Designing a minibinder against an 8-oxo-dGTP diphosphatase

The target is an 8-oxo-dGTP diphosphatase from Pseudonocardiaceae, or possibly one domain of it. Enzymes of this kind break down an oxidized nucleotide before it can be built into DNA.

Target sequence: MTTYTADLVVLAPRGGVPNLLLIERGKNPFANRWALPGGKVDSGETFTQAALRELVEETGVRVGYSALRRVGMYDEYGRDPRGRYVSTAFLVVLGEMPTAVAGDDAADVRWVPVTELDPVELDRLAFDHGRIVSDALAAWQVERAYLPHLGALITAVA

The starting design is a helical minibinder of 89 residues: SKEAEKIAYDAILSVLKELGNLQLQINMFLAVFHHAKNDKEKSITSKLFGRALKVVAKSEEEKEEILSQLRETYIDDPEFMKIFEETLN

The predicted pose of the binder on its target:
């Protein structure tokens, strides 16, 4: 039986530096390790619905559907010691840093500057979340490369 | 203007072709849409990206994947989803 999850890479600025939202896991596997907010997709939910619900439940952060961008699907065998787990990961880039408060199953929550997330720190995240973060940051760099130019062109049409 | 619209469309299409990856293409649309400052910019973004995605989608399966992701994302903005669907089809 395959278990489906949704996980979110949420970025927000502090002092011009992007920060990543992380939760501290309260349960095994990986208890006391930092992880992306996320969790199981409930019966009748889409991955997007699960992502938005889990973000609020674990961190109190609420975002709209239009804020989510898919990063990819993570289905490597053995990525979760509990069994066959497949995650859809999302990227959220916020304009300001909201207050986050640990809730539900999370023991703690914090914003971590991405400048502190070298490969060693990424490898310390639960599951394969270090790879998910790396992929999301790469996707975000692609957006940053083109967005100012395309945005300006759209404004010129308007 | 008609010339400004052509310039924007050509740039969008060029970027989508350079990306070459469906998920990056969808995400680029959403990034520009989210960046838009008002409804007029959102409308223009939806129209021009719908046209460009129609060109770069490699199959009916890719078009359906685009629509599936955008329907979930646009729950709060059905007006712009309609514009996008009209231009994609």
């Amino acid at each position: 039986m395959t278990t489906y999850t949704a996980d979110l890479v949420v970025l927000a600025p502090r002092g011009g530096v992007p920060n990543l939202l992380l939760i501290e896991r309260g349960k095994n596997p990986f208890a006391n390790r930092w992880a992306l907010p996320g969790g199981k997709v409930d019966s009748g939910e889409t991955f997007t619905q699960a992502a938005l619900r889990e973000l609020v439940e674990e961190t109190g952060v609420r975002v709209g559907y239009s804020a989510l961008r898919r990063v990819g699907m993570y289905d490597e065998y053995g990525r979760d010691p509990r069994g066959r787990y497949v995650s859809t990961a999302f990227l959220v880039v916020l304009g300001e840093m909201p207050t986050a408060v640990a809730g539900d199953d999370a023991a703690d929550v914090r914003w971590v500057p991405v400048t502190e997330l070298d490969p060693v720190e990424l490898d310390r995240l639960a599951f394969d979340h270090g790879r998910i973060v790396s992929d999301a940051l790469a996707a975000w760099q692609v957006e940053r490369a083109y967005l100012p130019h395309l945005g300006a062109l759209i404004t010129a049409v308007a | 203007s008609k010339e400004a619209e052509k310039i924007a469309y050509d740039a969008i299409l060029s970027v989508l072709k350079e990306l070459g990856n469906l998920q990056l293409q969808i995400n680029m649309f959403l990034a520009v849409f989210h960046h838009a400052k008002n409804d007029k910019e959102k409308s223009i973004t939806s129209k021009l990206f719908g046209r460009a995605l129609k060109v770069v989608a490699k199959s009916e399966e890719e078009k359906e994947e685009i629509l599936s992701q955008l329907r979930e994302t646009y729950i709060d903005d059905p007006e712009f989803m309609k514009i996008f669907e009209e231009t994609l089809n």

The site on the target has two kinds of surface. Its helical C-terminal end offers mostly hydrophobic side chains, including Y146, L147, L150, L153, I154 and V157, with the acidic E143 nearby. Alongside lies a more polar region made of R69 and R70 on a strand, Y65 and S66 on a short helix, and T46 and T48.

Every structure and binding effect described here is a computer prediction, and none has been measured. Each step makes one or more substitutions in the parent sequence, meaning the best design so far, and is judged against it.

Step 1. E18->K, K40->A and E72->R together are predicted to be unfavorable for binding. In the parent, binder E18 on helix 1 hydrogen-bonds to target Y146, K40 on helix 3 rests against target A158, and E72 on helix 4 hydrogen-bonds to target T46 and T48. The new lysine only grazes Y146, the alanine has no lasting contact, and the arginine lies against target M73 instead. A carboxylate accepts hydrogen bonds from hydroxyl groups, which these positive side chains cannot do. That may explain the loss, though the substitutions cannot be separated. The parent is kept.

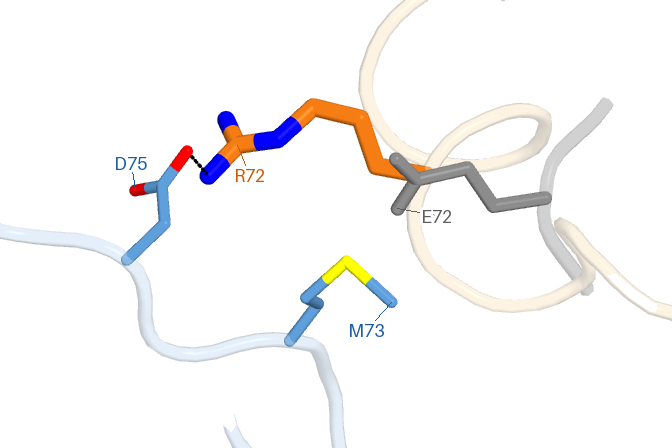
E72->R near target M73 and D75, with the old binder laid onto the new pose; in the close-ups the old side chain is gray, the new one orange and target residues blue. Each close-up shows one of several predicted models, with close polar atoms joined by dashes; some don't hold up in repeat predictions, and the text doesn't count them.

Step 2. With I12->E, predicted affinity is about flat. This helix 1 position only brushes target L150 and I154, as either isoleucine or glutamate. A charge would normally be costly against such hydrophobic residues, so the position probably sits far enough toward the rim to tolerate one. The substitution is not adopted.

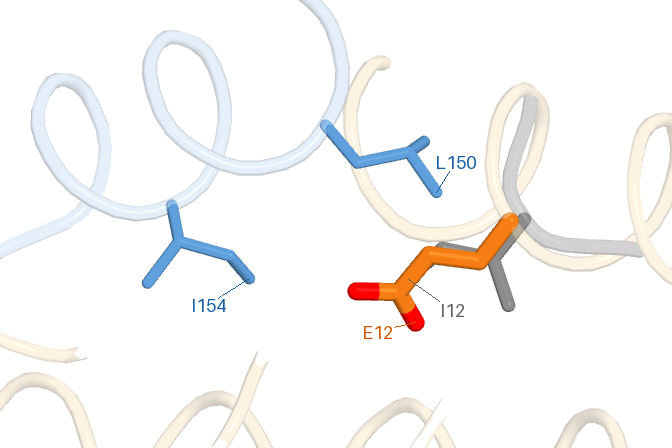
I12->E with target L150 and I154.

Step 3. What Q69->E does, in the model, is leave binding much as it was. Binder Q69 on helix 4 lies against target R70, and the glutamate does the same. No salt bridge appears, a reminder that opposite charges can be neighbors without pairing. The parent stays.

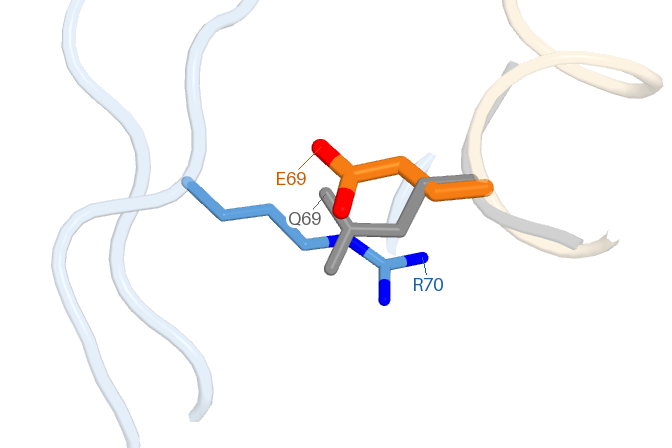
Binder Q69->E with target R70.

Step 4. Swapped into the parent sequence, H34->D boosts predicted binding. The histidine on helix 2 has only glancing contact with target S66, R69 and V93, whereas the aspartate forms a salt bridge with R69. This is the only substitution, so the gain belongs to it, most likely because a short acid suits the neighboring arginine. D34 is carried forward.

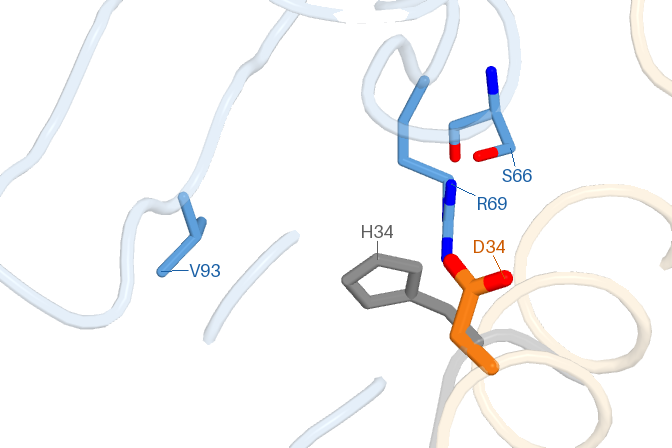
H34->D with target S66, R69 and V93.

Step 5. In this binder, A31->E makes little difference to computed binding. The alanine on helix 2 sits against target E143. The glutamate reaches target R69 for a salt bridge, but it also puts its negative charge close to E143, and binder M28 loses contact with that residue. Attraction and repulsion plausibly cancel, and A31 is retained.

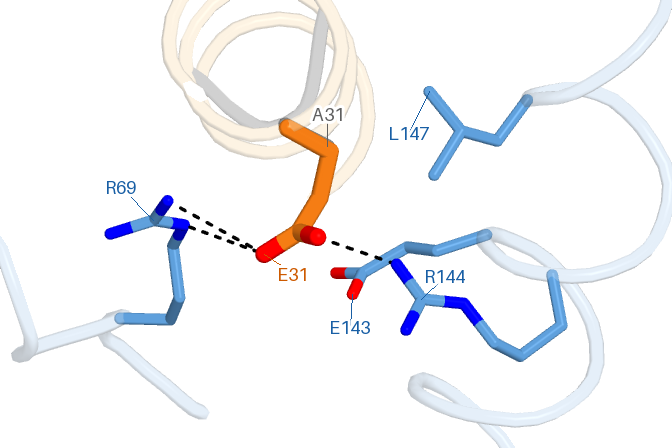
A31->E with target R69, E143, R144 and L147.

Step 6. Given Q23->M, M28->E and E41->R, predicted binding drops sharply. In the parent, binder Q23 lies along target R70, and its helix 2 neighbor M28 covers target E143, Y146 and L150. On helix 3, E41 touches target I154 and hydrogen-bonds to T155. The variant cannot be placed reliably on the target, so there are no new contacts to interpret. An acid at position 28, facing hydrophobic residues and another acid, is a reasonable suspect, but any of the three could contribute. All are discarded.

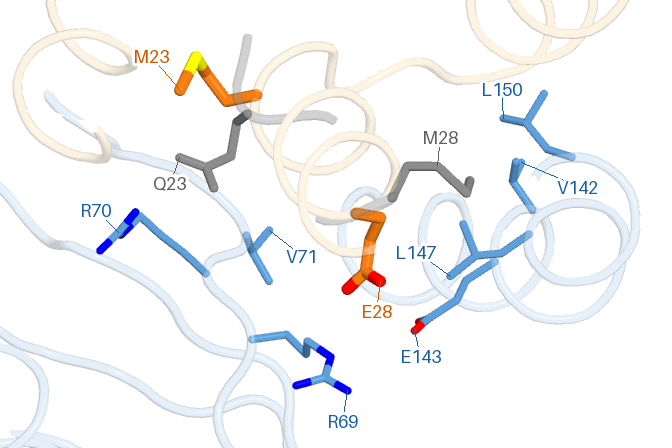
M28->E and Q23->M with target residues including R70, E143 and L150.

Step 7. The combination of K40->A, E41->H and E72->N is predicted to be strongly unfavorable. Binder E72, which in this parent also forms a salt bridge with target R70, gives up that pairing and its bonds to T46 and T48, and the asparagine ends up against target M73. H41 stays beside target I154 and T155 without the hydrogen bond, and A40 lets go of A158. Binder Q23 and N27 also lose their hold on the arginine strand, while L19 and L24 meet target V142. The lost polar contacts may have been keeping the binder in register. The parent is unchanged.

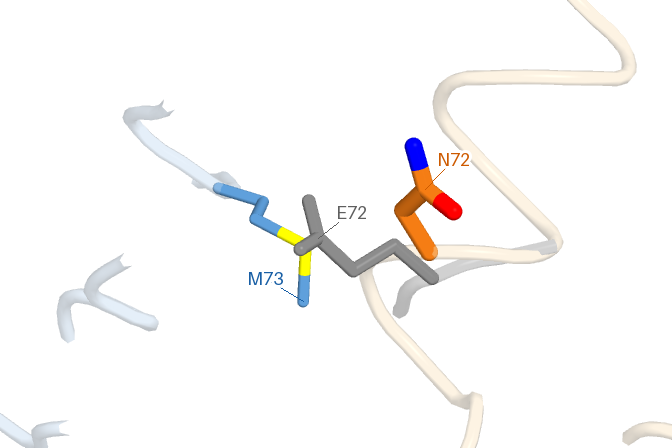
E72->N with target M73, the old binder laid onto the new pose.

Step 8. For V15->T, L30->Y and A31->V, predicted affinity is well down. On helix 1, T15 keeps the valine's contacts with target Y146 and L150, but brings a hydroxyl to a hydrophobic spot. On helix 2, Y30 still touches target R69 but lacks the backbone hydrogen bond that L30 makes to it, and V31 now meets R69 and L147 as well as E143. The D34 salt bridge disappears, as do the contacts of binder N27 with R69 and V32 with L147. Extra bulk around R69 may be disturbing the fit. Nothing is carried forward.

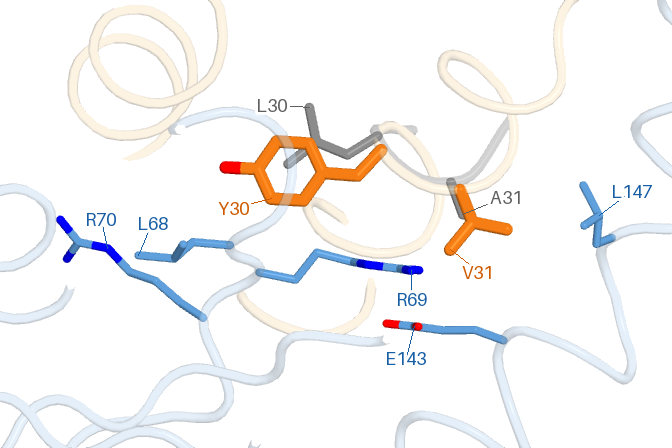
A31->V and L30->Y with target L68, R69, R70, E143 and L147.

Step 9. Together, V32->Q, D34->E and E72->W greatly reduce modelled binding. Binder V32 on helix 2 nestles against target L147 and L150. The glutamine keeps these contacts, reaches I154 and hydrogen-bonds to the L147 backbone, but binder M28 loses touch with L150 and E143. E34 has no lasting partner where D34 paired with R69, and W72 trades the glutamate's polar bonds for contact with target F47. The new contacts apparently fail to repay the lost ones, and the parent stands.

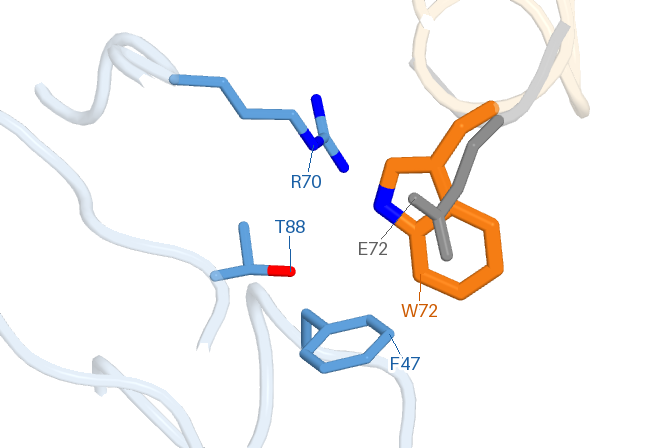
E72->W with target F47, R70 and T88, the old binder laid onto the new pose.

Step 10. Introduced into the parent sequence, E5->S, N27->K and T73->N severely impair predicted binding. Position 5 on helix 1 only skims target V157 either way. Binder N27 lies against target R69 and hydrogen-bonds to the R70 backbone, while the longer lysine bonds to the backbone of V71 and touches A139. On helix 4, N73 loses the threonine's contact with target S66. Binder Q23 and L30 also come away from the arginines, which suggests that a positive charge at 27 fits poorly, though it is not tested alone. The set is dropped.

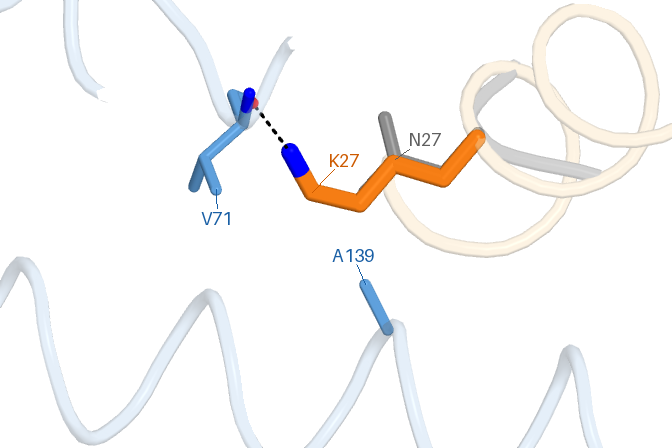
N27->K with target V71 and A139, the old binder laid onto the new pose.

Step 11. In this binder, D34->E, E41->A and E72->H lower computed binding by a large margin. E34 hydrogen-bonds to target S66 instead of pairing with R69. As in step 9, the longer acid misses the salt bridge, so reach seems to matter as well as charge. A41 loses the bond to target T155, binder I44 slips off I154, and H72 merely rests against T46. With polar contacts lost at every edited position, no one substitution can be blamed. The parent is kept.

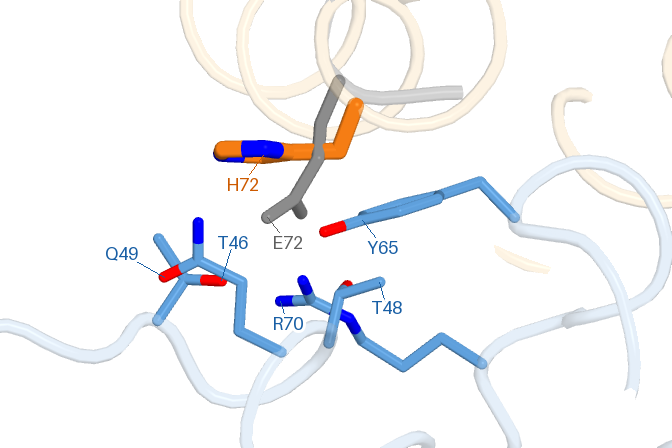
E72->H with target T46, T48, Q49, Y65 and R70.

Step 12. With E18->D, K40->L and E72->Q, binding is expected to fall. D18 hydrogen-bonds to target Y146, which E18 only grazes in this parent, and L40 keeps the contact with A158. Q72 retains a hydrogen bond to target T46 but loses T48, Y65 and the R70 salt bridge. The contacts point to position 72, where an amide mimics glutamate's shape without its charge. These substitutions are left behind.

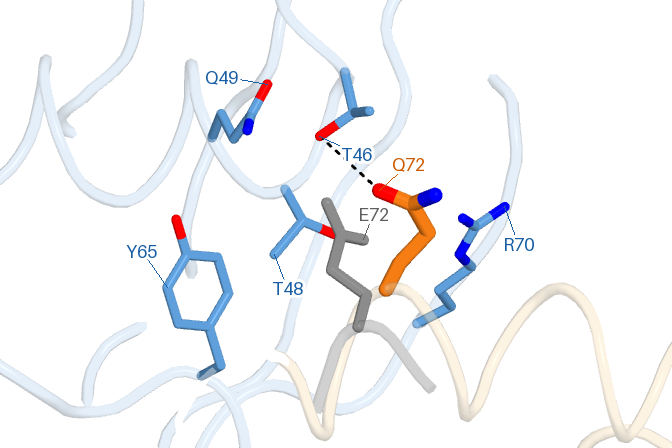
E72->Q with target T46, T48, Q49, Y65 and R70.

Step 13. K40->E, T73->L and T87->I together are predicted to be favorable. E40 touches target A158 just as the lysine does. Binder L73 exchanges the threonine's packing against target S66 for light contact with Y65 and L68, while E72 loses touch with Y65. Position 87 on helix 5 has no regular contact with the target in either form. The contacts do not explain the gain. All three substitutions join the parent sequence.

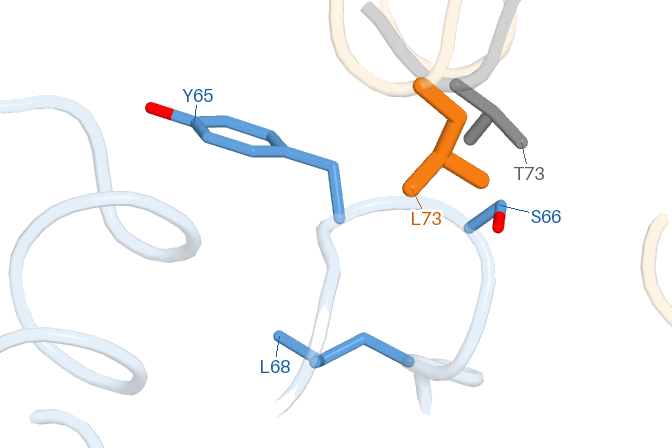
T73->L with target Y65, S66 and L68.

Step 14. For I7->K, S14->E and Y74->L, predicted affinity is up. On helix 1, K7 settles against target L153, which the isoleucine only brushes in this parent, perhaps using the hydrocarbon part of its long side chain. Position 14 stays clear of the target, and L74 on helix 4 comes just within reach of S66. Elsewhere, binder E65 gains a salt bridge with target R70, A31 meets R69 and F33 meets S66. Binder L19 and L24 lose contacts, and the D34 salt bridge goes too. The benefit may come from a resettling of the whole interface. All three are carried forward.

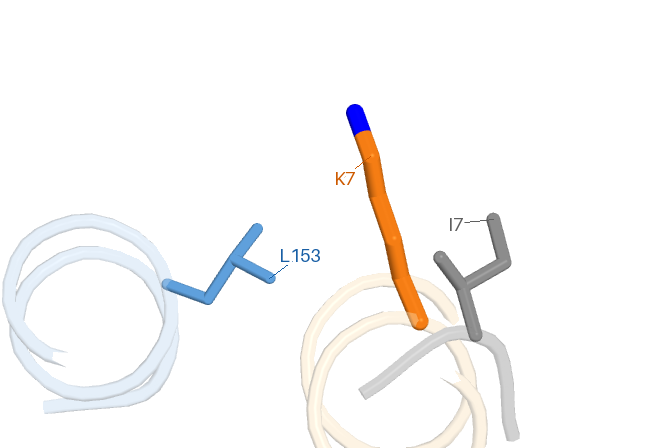
I7->K with target L153.

Step 15. The joint effect of M28->F, E40->N and E65->Q is a steep reduction in predicted binding. F28 still touches target Y146 and L150 but meets V142 in place of E143. N40 scarcely reaches A158, and binder Q65 on helix 4 loses the salt bridge to R70. The binder shifts on the target, pulling V15 from L150, Q23 from R70 and N27 from R69. A rigid ring replacing flexible methionine, the missing charge, or both could be responsible. The parent stays.

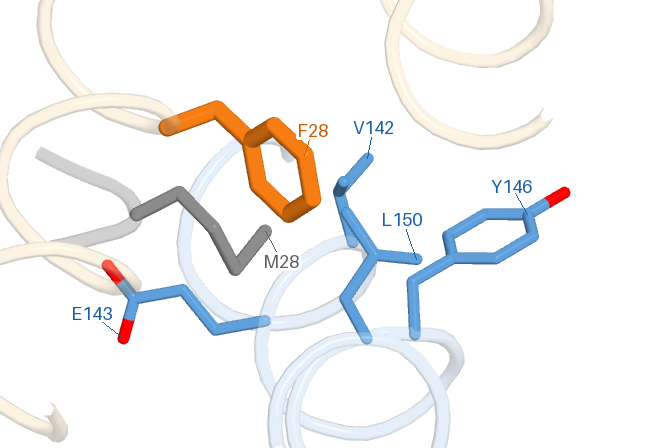
M28->F with target V142, E143, Y146 and L150.

Step 16. Placed in the parent sequence, A4->L does not appreciably alter predicted binding. The alanine near the start of helix 1 sits against target V157, while the leucine only skims A156 and V157. The larger side chain seems to find nothing to fill at this edge, and it is not adopted.

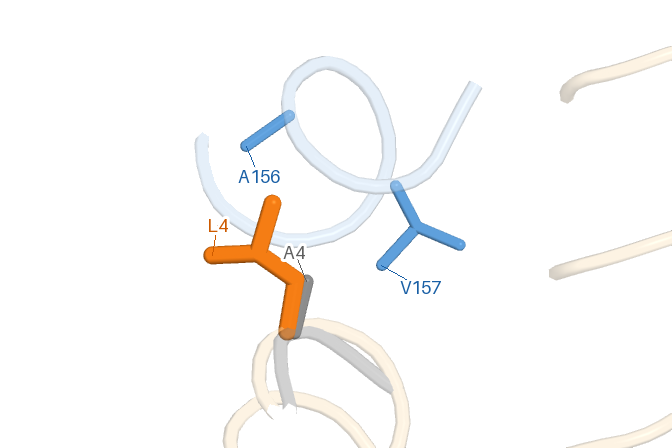
A4->L with target A156 and V157.

The best design overall is the one from step 14, carrying I7->K, S14->E, H34->D, K40->E, T73->L, Y74->L and T87->I. It is predicted to bind far better than the starting design, and its interface is modelled with confidence.

Final sequence: SKEAEKKAYDAILEVLKELGNLQLQINMFLAVFDHAKNDEEKSITSKLFGRALKVVAKSEEEKEEILSQLRELLIDDPEFMKIFEEILN

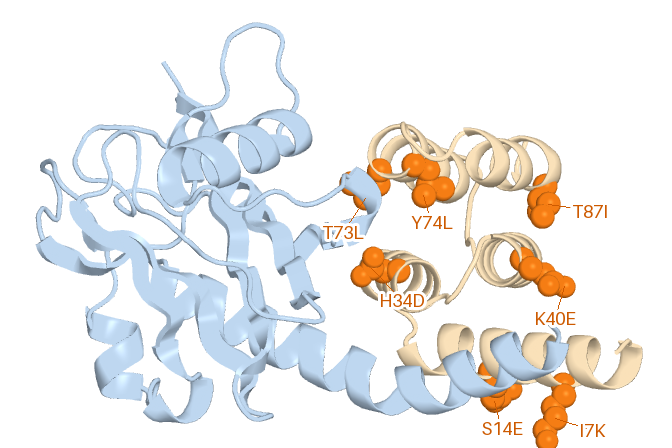
The whole final complex, with the target pale blue, the binder pale orange and the side chains that differ from the start shown as orange spheres.

For this target, the predictions favor a binder that covers the C-terminal hydrophobic surface with small or medium nonpolar side chains. Binder V15, M28 and V32 gather around target Y146, L147 and L150, while A4, A8 and I44 cover L153, I154 and V157, with lysine accepted at position 7. Variants with a polar residue at 15 or 32, or an acid or ring at 28, all fare much worse, though always alongside other substitutions.

On the polar side, the predictions favor acids and amides in precise places. Binder N27 bonds to the R70 backbone, E65 pairs with the R70 side chain, and E72 bonds to T46 and T48. Across the interface, E41 bonds to T155. Every variant that replaces E72 or E41 does worse, although neither is changed alone. Aspartate at 34, beside R69, is the only gain traced to a single substitution, even though its salt bridge is absent from the final model.

The predictions argue against positive charge facing the target's arginines, added bulk at binder positions 30 and 31, and a longer acid at 34. Extra acids at 31 or 69 bring no clear gain, nor do the changes tried at the rim positions 4 and 12. The favored binder keeps its hydrophobic center intact and its polar side chains within reach of their partners.